Q: The target is a histidine kinase from Bacillus, possibly just one domain of it.

Target sequence: MNKWERMSQDSSFRQAYEAREKVLMDEAAKFAYAEQKGIEKGIEKGIEQGKIQLIRGMHKNGMPIEDIAKFTSLNIEEIRNILQA

Starting binder: SRRERRRVERALRRIERALRPLPPDTPIAGAPDAQRRIADALAEIIALVRASPGLRGLREALREFALALLRESGLTVRDVRRLARRIRRALRQ

Structure prediction before any mutation:
């Protein structure tokens, strides 16, 4: 195999390897991004659920809405909406 | 009173039991049963402290715990254990 054929084959193999590695990296990045977005959405919903549970628990244990608002730094209307749902 | 302190201790044990099966790096927001049990126990402690002058020393630690639950996206089992230990330490004073 002459010098030009070896250089061409080496470059072609390296280019094919780099192209395949980029495709695999791009696919891994897409899956990682989608997984991260799903985790972020689950955490956001979990934080909202945890807020509702804590506020409902405080009220169930006898805290007036005004005291809940003061303790949590939430406005009273938001607390009323949580307790109605 | 001693009765109120025992109720706080029992609620703290409920929190620890809810965390026991979970790895330390687990986000609480991703463990809904544990999150519910922790929120219920914490709400009981907050109400007891509000009603009991002898437990007033717990207010700061309780507020920090409550605000962490309300606001922090990634609060983990390890973090909740730290917050609960602060309450237990304040209870012994």

A: Every structure and outcome here is a computed prediction, not a laboratory measurement.

Q: The first variant changes A to G at position 43, in the binder's second helix, where alanine rests against target G57 and M58. How does this alter recognition?

A: Predicted recognition worsens. Glycine only grazes target L54, G57 and M58. Losing the methyl group probably loosens the fit, and glycine also tends to destabilise helices. The starting binder remains the template.

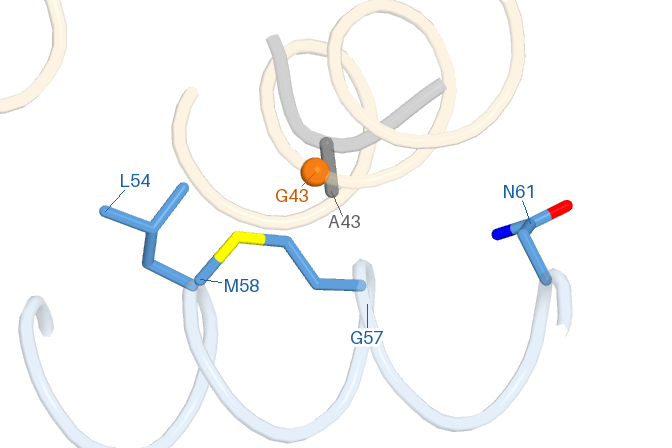
A to G at position 43 near target L54, G57 and M58, with the old side chain gray, the new orange and the target's residues blue. Each close-up shows one of several predicted models, with close polar atoms joined by dashes; only those that persist from model to model count as bonds in the text.

Q: In the third helix, L62 brushes target F71 and A66 sits against it. What is the net effect of L to V at position 62 with A to I at position 66?

A: A large predicted loss in binding, with no reliable bound arrangement. Both new side chains branch close to the backbone, which may suit this helix poorly, but neither can be singled out.

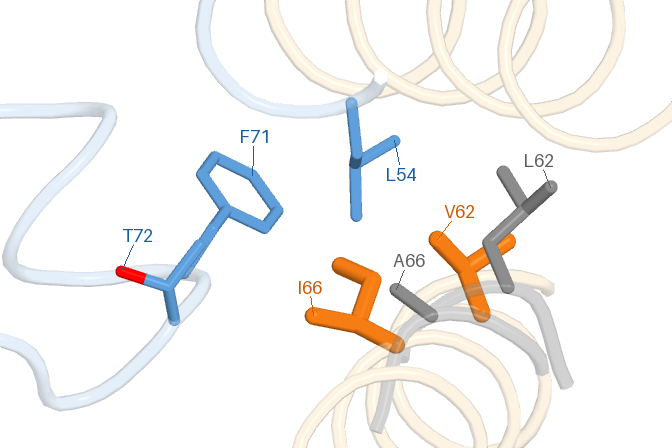
L to V at position 62 and A to I at position 66, with target L54, F71 and T72.

Q: How would A to R at position 66 alone, again beside target F71, change the interaction?

A: It is expected to weaken it greatly, and again no convincing complex emerges. A charged group is probably unwelcome on the oily patch around target F71.

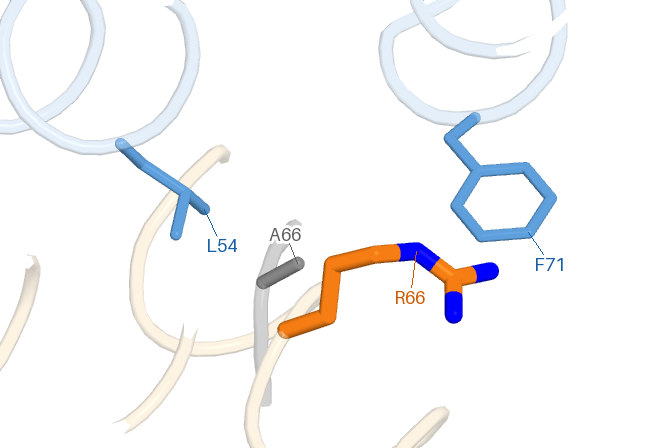
A to R at position 66, with target L54 and F71.

Q: L69, in the third helix, just reaches target I47. What does L to K at position 69 do to binding strength?

A: Predicted strength falls sharply. Lysine skims target G50 and L54, and binder A39 loses its contact with that leucine. Placing charge near a hydrophobic surface may be the cost.

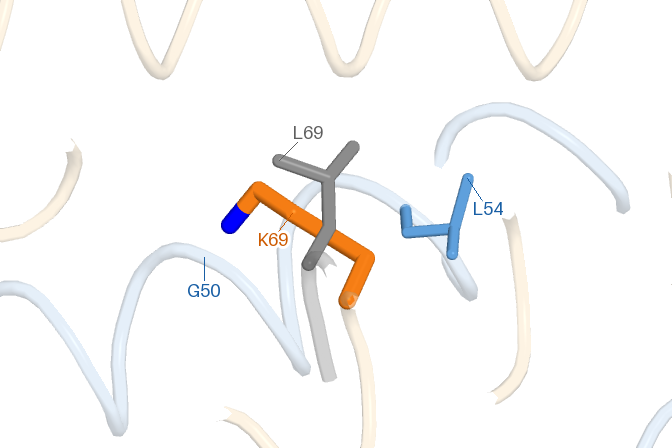
L to K at position 69, with target G50 and L54.

Q: Loop residue G30 has no steady target contact, while R50, in the second helix, lies against target M63 and P64 and forms a salt bridge with D67. How do G to L at position 30 and R to A at position 50 alter recognition?

A: Predicted recognition improves, and this variant becomes the template. Leucine settles on target G42 and I43, while A50 keeps only target M63, which binder A47 now also touches. The added hydrophobic contact may outweigh the lost salt bridge, though the mutations' effects cannot be separated.

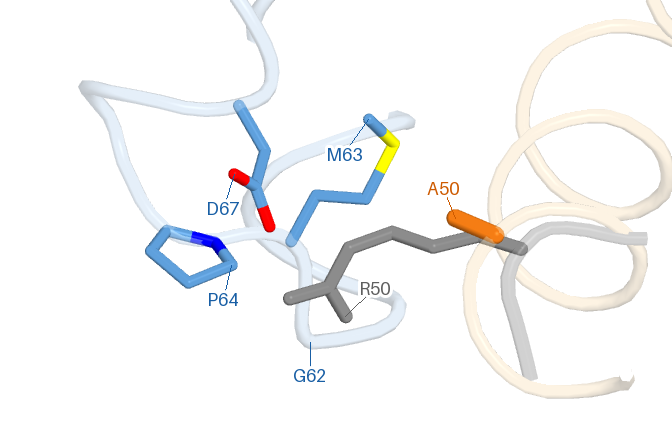
R to A at position 50, with target M63, P64 and D67.

Q: Q35, in the second helix, hydrogen bonds to the backbone of target G46 and leans on G50. What is the net effect of Q to N at position 35?

A: A predicted gain in binding, so N35 joins the template. Asparagine drops the contact with target G50 but keeps the hydrogen bond, and binder D40 gains one to target Q53. The shorter amide may let the helices seat better.

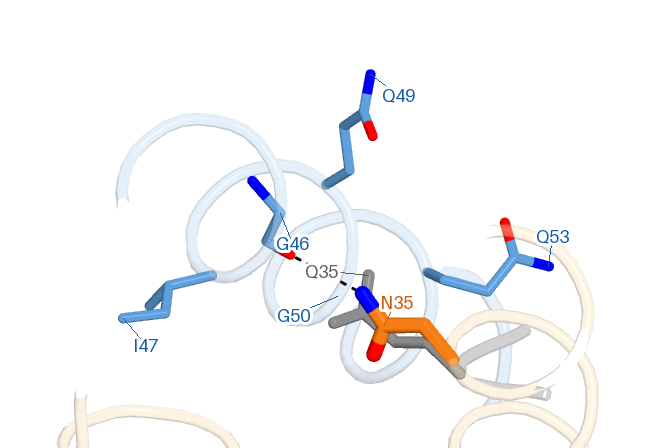
Q to N at position 35, with target G46, G50 and Q53.

Q: In the third helix, L69 grazes target I47, and L70 nestles against target K51, L54 and T72. How would L to I at position 69 with L to F at position 70 change the interaction?

A: It likely wouldn't change it, so the template stays. Isoleucine makes only light contact, while phenylalanine additionally reaches target I55 and L74. Both preserve the hydrophobic character, but the wider contact brings no predicted benefit.

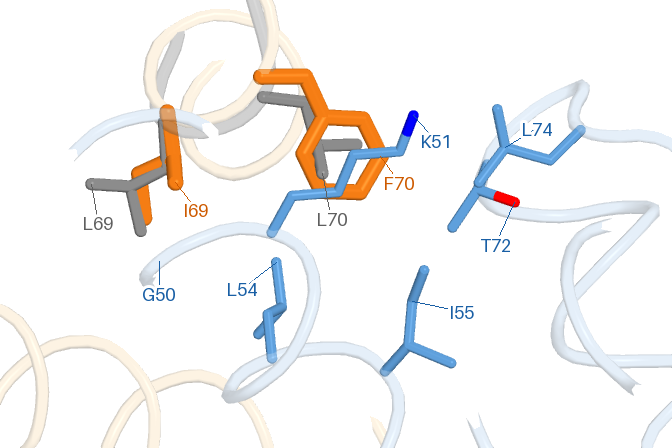
L to I at position 69 and L to F at position 70, with target K51, L54, I55, T72 and L74.

Q: In the second helix, L42 contacts target L54 and E44 brushes target N61. What do L to F at position 42 and E to M at position 44 do to binding strength?

A: Predicted strength decreases. The new residues touch the same partners, so the contacts don't explain the loss, and either mutation could be responsible.

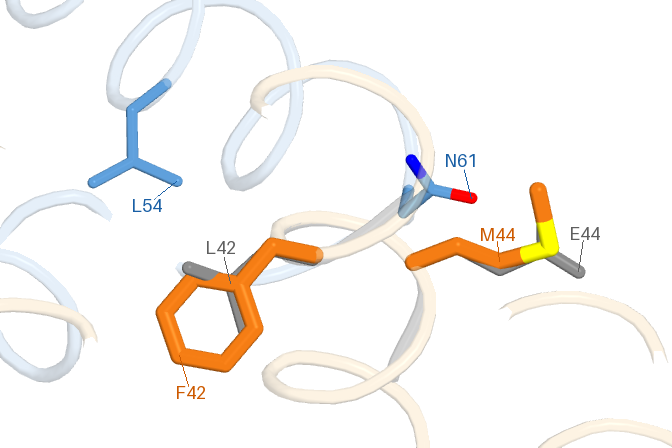
L to F at position 42 and E to M at position 44, with target L54 and N61.

Q: How does A to S at position 43, facing target G57 and M58, alter recognition?

A: Predicted recognition is unchanged, and the template keeps alanine. Serine holds both contacts, presumably because it is nearly the same size.

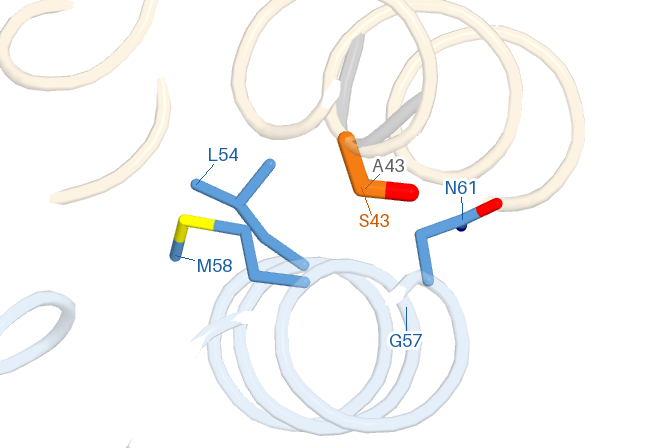
A to S at position 43, with target G57 and M58.

Q: A39, in the second helix, meets target Q53 and L54, and A66 meets target F71. What is the net effect of A to N at position 39 with A to M at position 66?

A: No net effect is predicted, and neither is kept. Asparagine adds target G50, and methionine adds target L54 and T72, while binder L70 loses T72. Position 66 can apparently hold a longer residue that is flexible and uncharged, at least in this pairing.

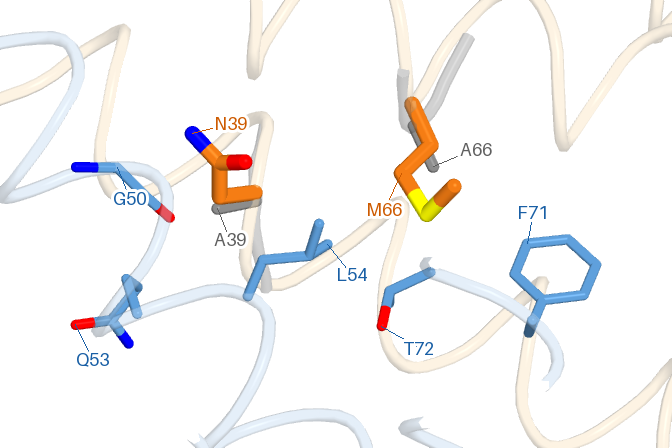
A to N at position 39 and A to M at position 66, with target G50, Q53, L54, F71 and T72.

Q: How would A to L at position 43, against target G57 and M58, change the interaction?

A: It is predicted to weaken it severely, leaving no dependable pose. Target G57 has no side chain, so the helices can approach closely there, and leucine probably forces them apart.

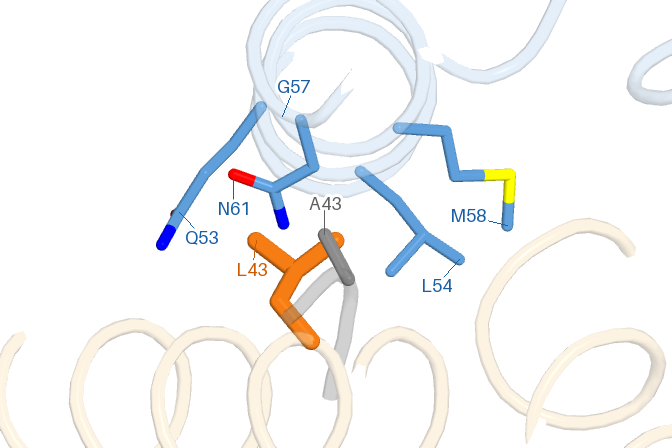
A to L at position 43, with target L54, G57 and M58.

Q: What does A to K at position 43, opposite the same target pair, do to binding strength?

A: Expected strength drops steeply, with no trustworthy complex. Lysine brings both length and charge to a space that seems to fit only small residues.

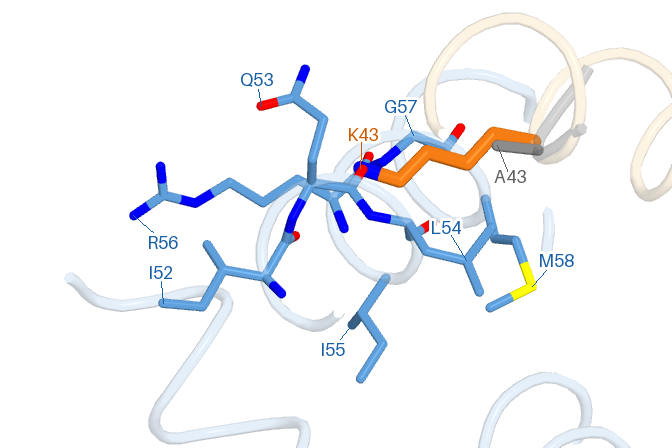
A to K at position 43, laid onto the template's pose, with target L54, G57 and M58.

Q: E60, in the third helix, makes no lasting target contact. How does E to P at position 60 alter recognition?

A: Predicted recognition stays about the same, as does the template. Proline makes no steady contact either. It often disrupts helices, but this spot outside the interface seems to tolerate it.

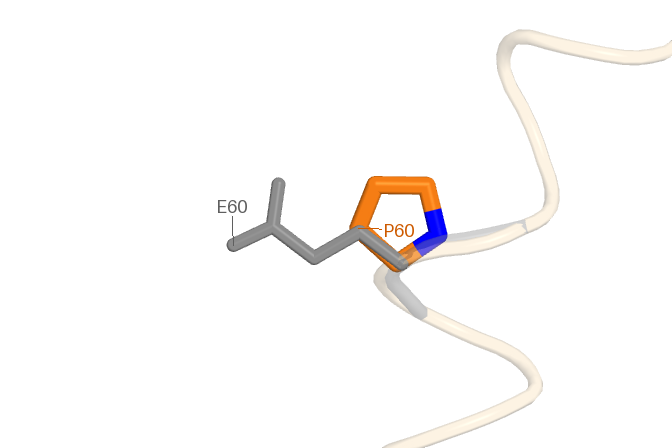
E to P at position 60, with no target residue close enough to be drawn.

Q: A50 touches target M63, and the binder's loop residue S73 skims target I43 and I47. What is the net effect of A to S at position 50 with S to P at position 73?

A: No net effect on predicted binding, so neither is carried forward. The contacts persist, suggesting that these peripheral sites accept modest changes.

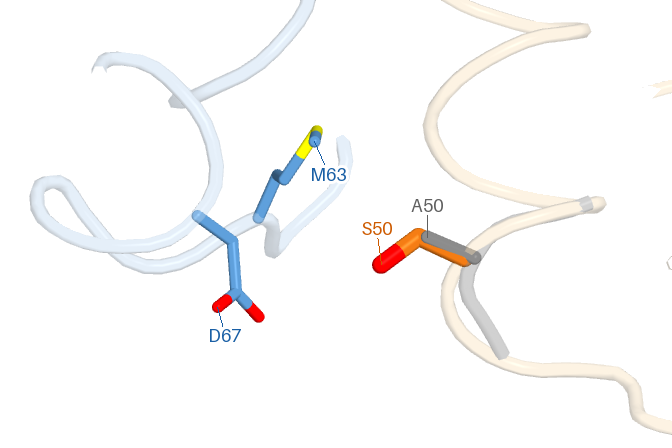
A to S at position 50, with target M63 and D67.

Q: Loop residue A29 lies on target I43 and G46, and N35 hydrogen bonds to the backbone of that glycine. How would A to S at position 29 with N to L at position 35 change the interaction?

A: It is expected to weaken it. Serine keeps alanine's contacts, but leucine rests on target G50 without the hydrogen bond, and binder D40 loses its packing against target Q53. The missing bond is a plausible cause, although serine may contribute.

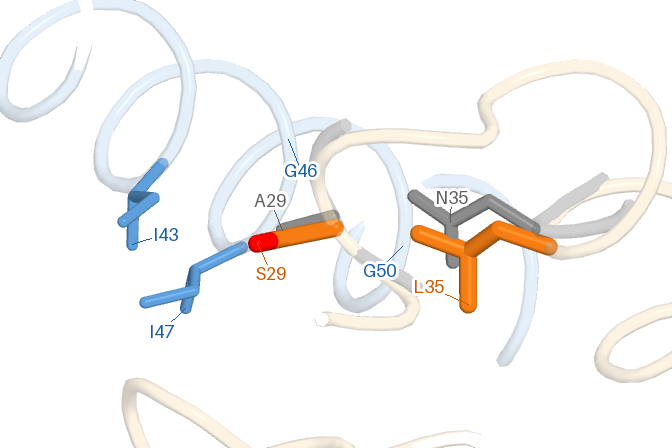
A to S at position 29 and N to L at position 35, with target I43, G46 and G50.

Q: What does A to F at position 50, next to target M63, do to binding strength?

A: Predicted strength is unaffected, and alanine stays. The ring touches target M63 and D67. This edge of the interface seems to have room for bulk without rewarding it.

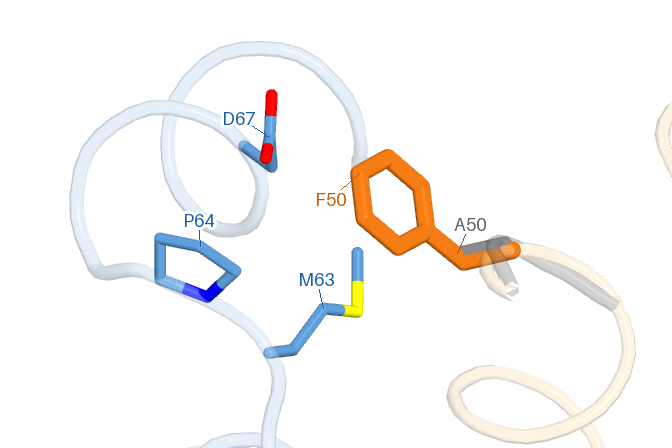
A to F at position 50, with target M63, P64 and D67.

Q: L30 covers target G42 and I43, and A47, in the second helix, sits against target N61 and M63. How do L to F at position 30 and A to F at position 47 alter recognition?

A: Predicted recognition becomes far worse. F30 adds target I39 and F47 adds target G62, but binder A50 loses target M63. A ring at 47 may wedge the helix away, though the one at 30 could also be at fault.

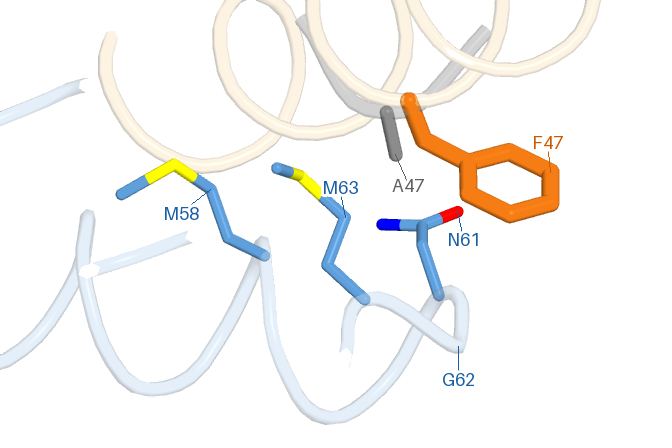
A to F at position 47, with target N61, G62 and M63.

Q: L67, in the third helix, presses on target T72. What is the net effect of L to T at position 67?

A: No net effect is predicted, so leucine stays. Threonine makes no steady contact, and binder R63 loses its hydrogen bond to target S73. Binder R71 gains one to the backbone of target T72, which may compensate.

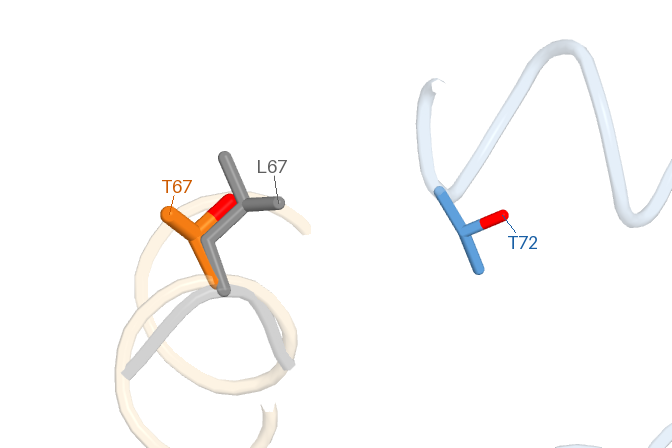
L to T at position 67, with target T72.

Q: Which design is best overall?

A: The one with G to L at position 30, R to A at position 50 and Q to N at position 35. It is predicted to bind far better than the start, with a confidently modelled interface.

Its sequence: SRRERRRVERALRRIERALRPLPPDTPIALAPDANRRIADALAEIIALVAASPGLRGLREALREFALALLRESGLTVRDVRRLARRIRRALRQ

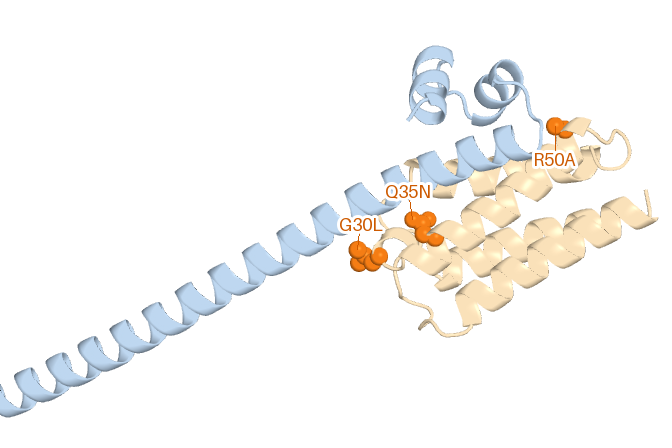
The final complex, with the target pale blue, the binder pale orange and the side chains that differ from the start as orange spheres.

Q: What does this target want from a binder?

A: The predictions favor a close fit along the target helix from G42 to N61, with hydrophobic cover for its L54, M58 and F71. Binder L42, I46 and L70 supply much of that cover, while A29 and L30 extend it to target I43. Polar anchors come from binder N35 to the backbone of target G46, D40 to target Q53, and R63 to the backbone of target K70 and F71.

On the binder, the predictions favor alanine or serine at 43, a short amide at 35 and uncharged, hydrophobic residues at 66 and 69. Positions 50, 60 and 67 look more forgiving. They argue against glycine or large residues at 43, positive charge at 66 or 69, and phenylalanines at 30 and 47 together. Touching more of the target is not enough by itself to improve predicted binding.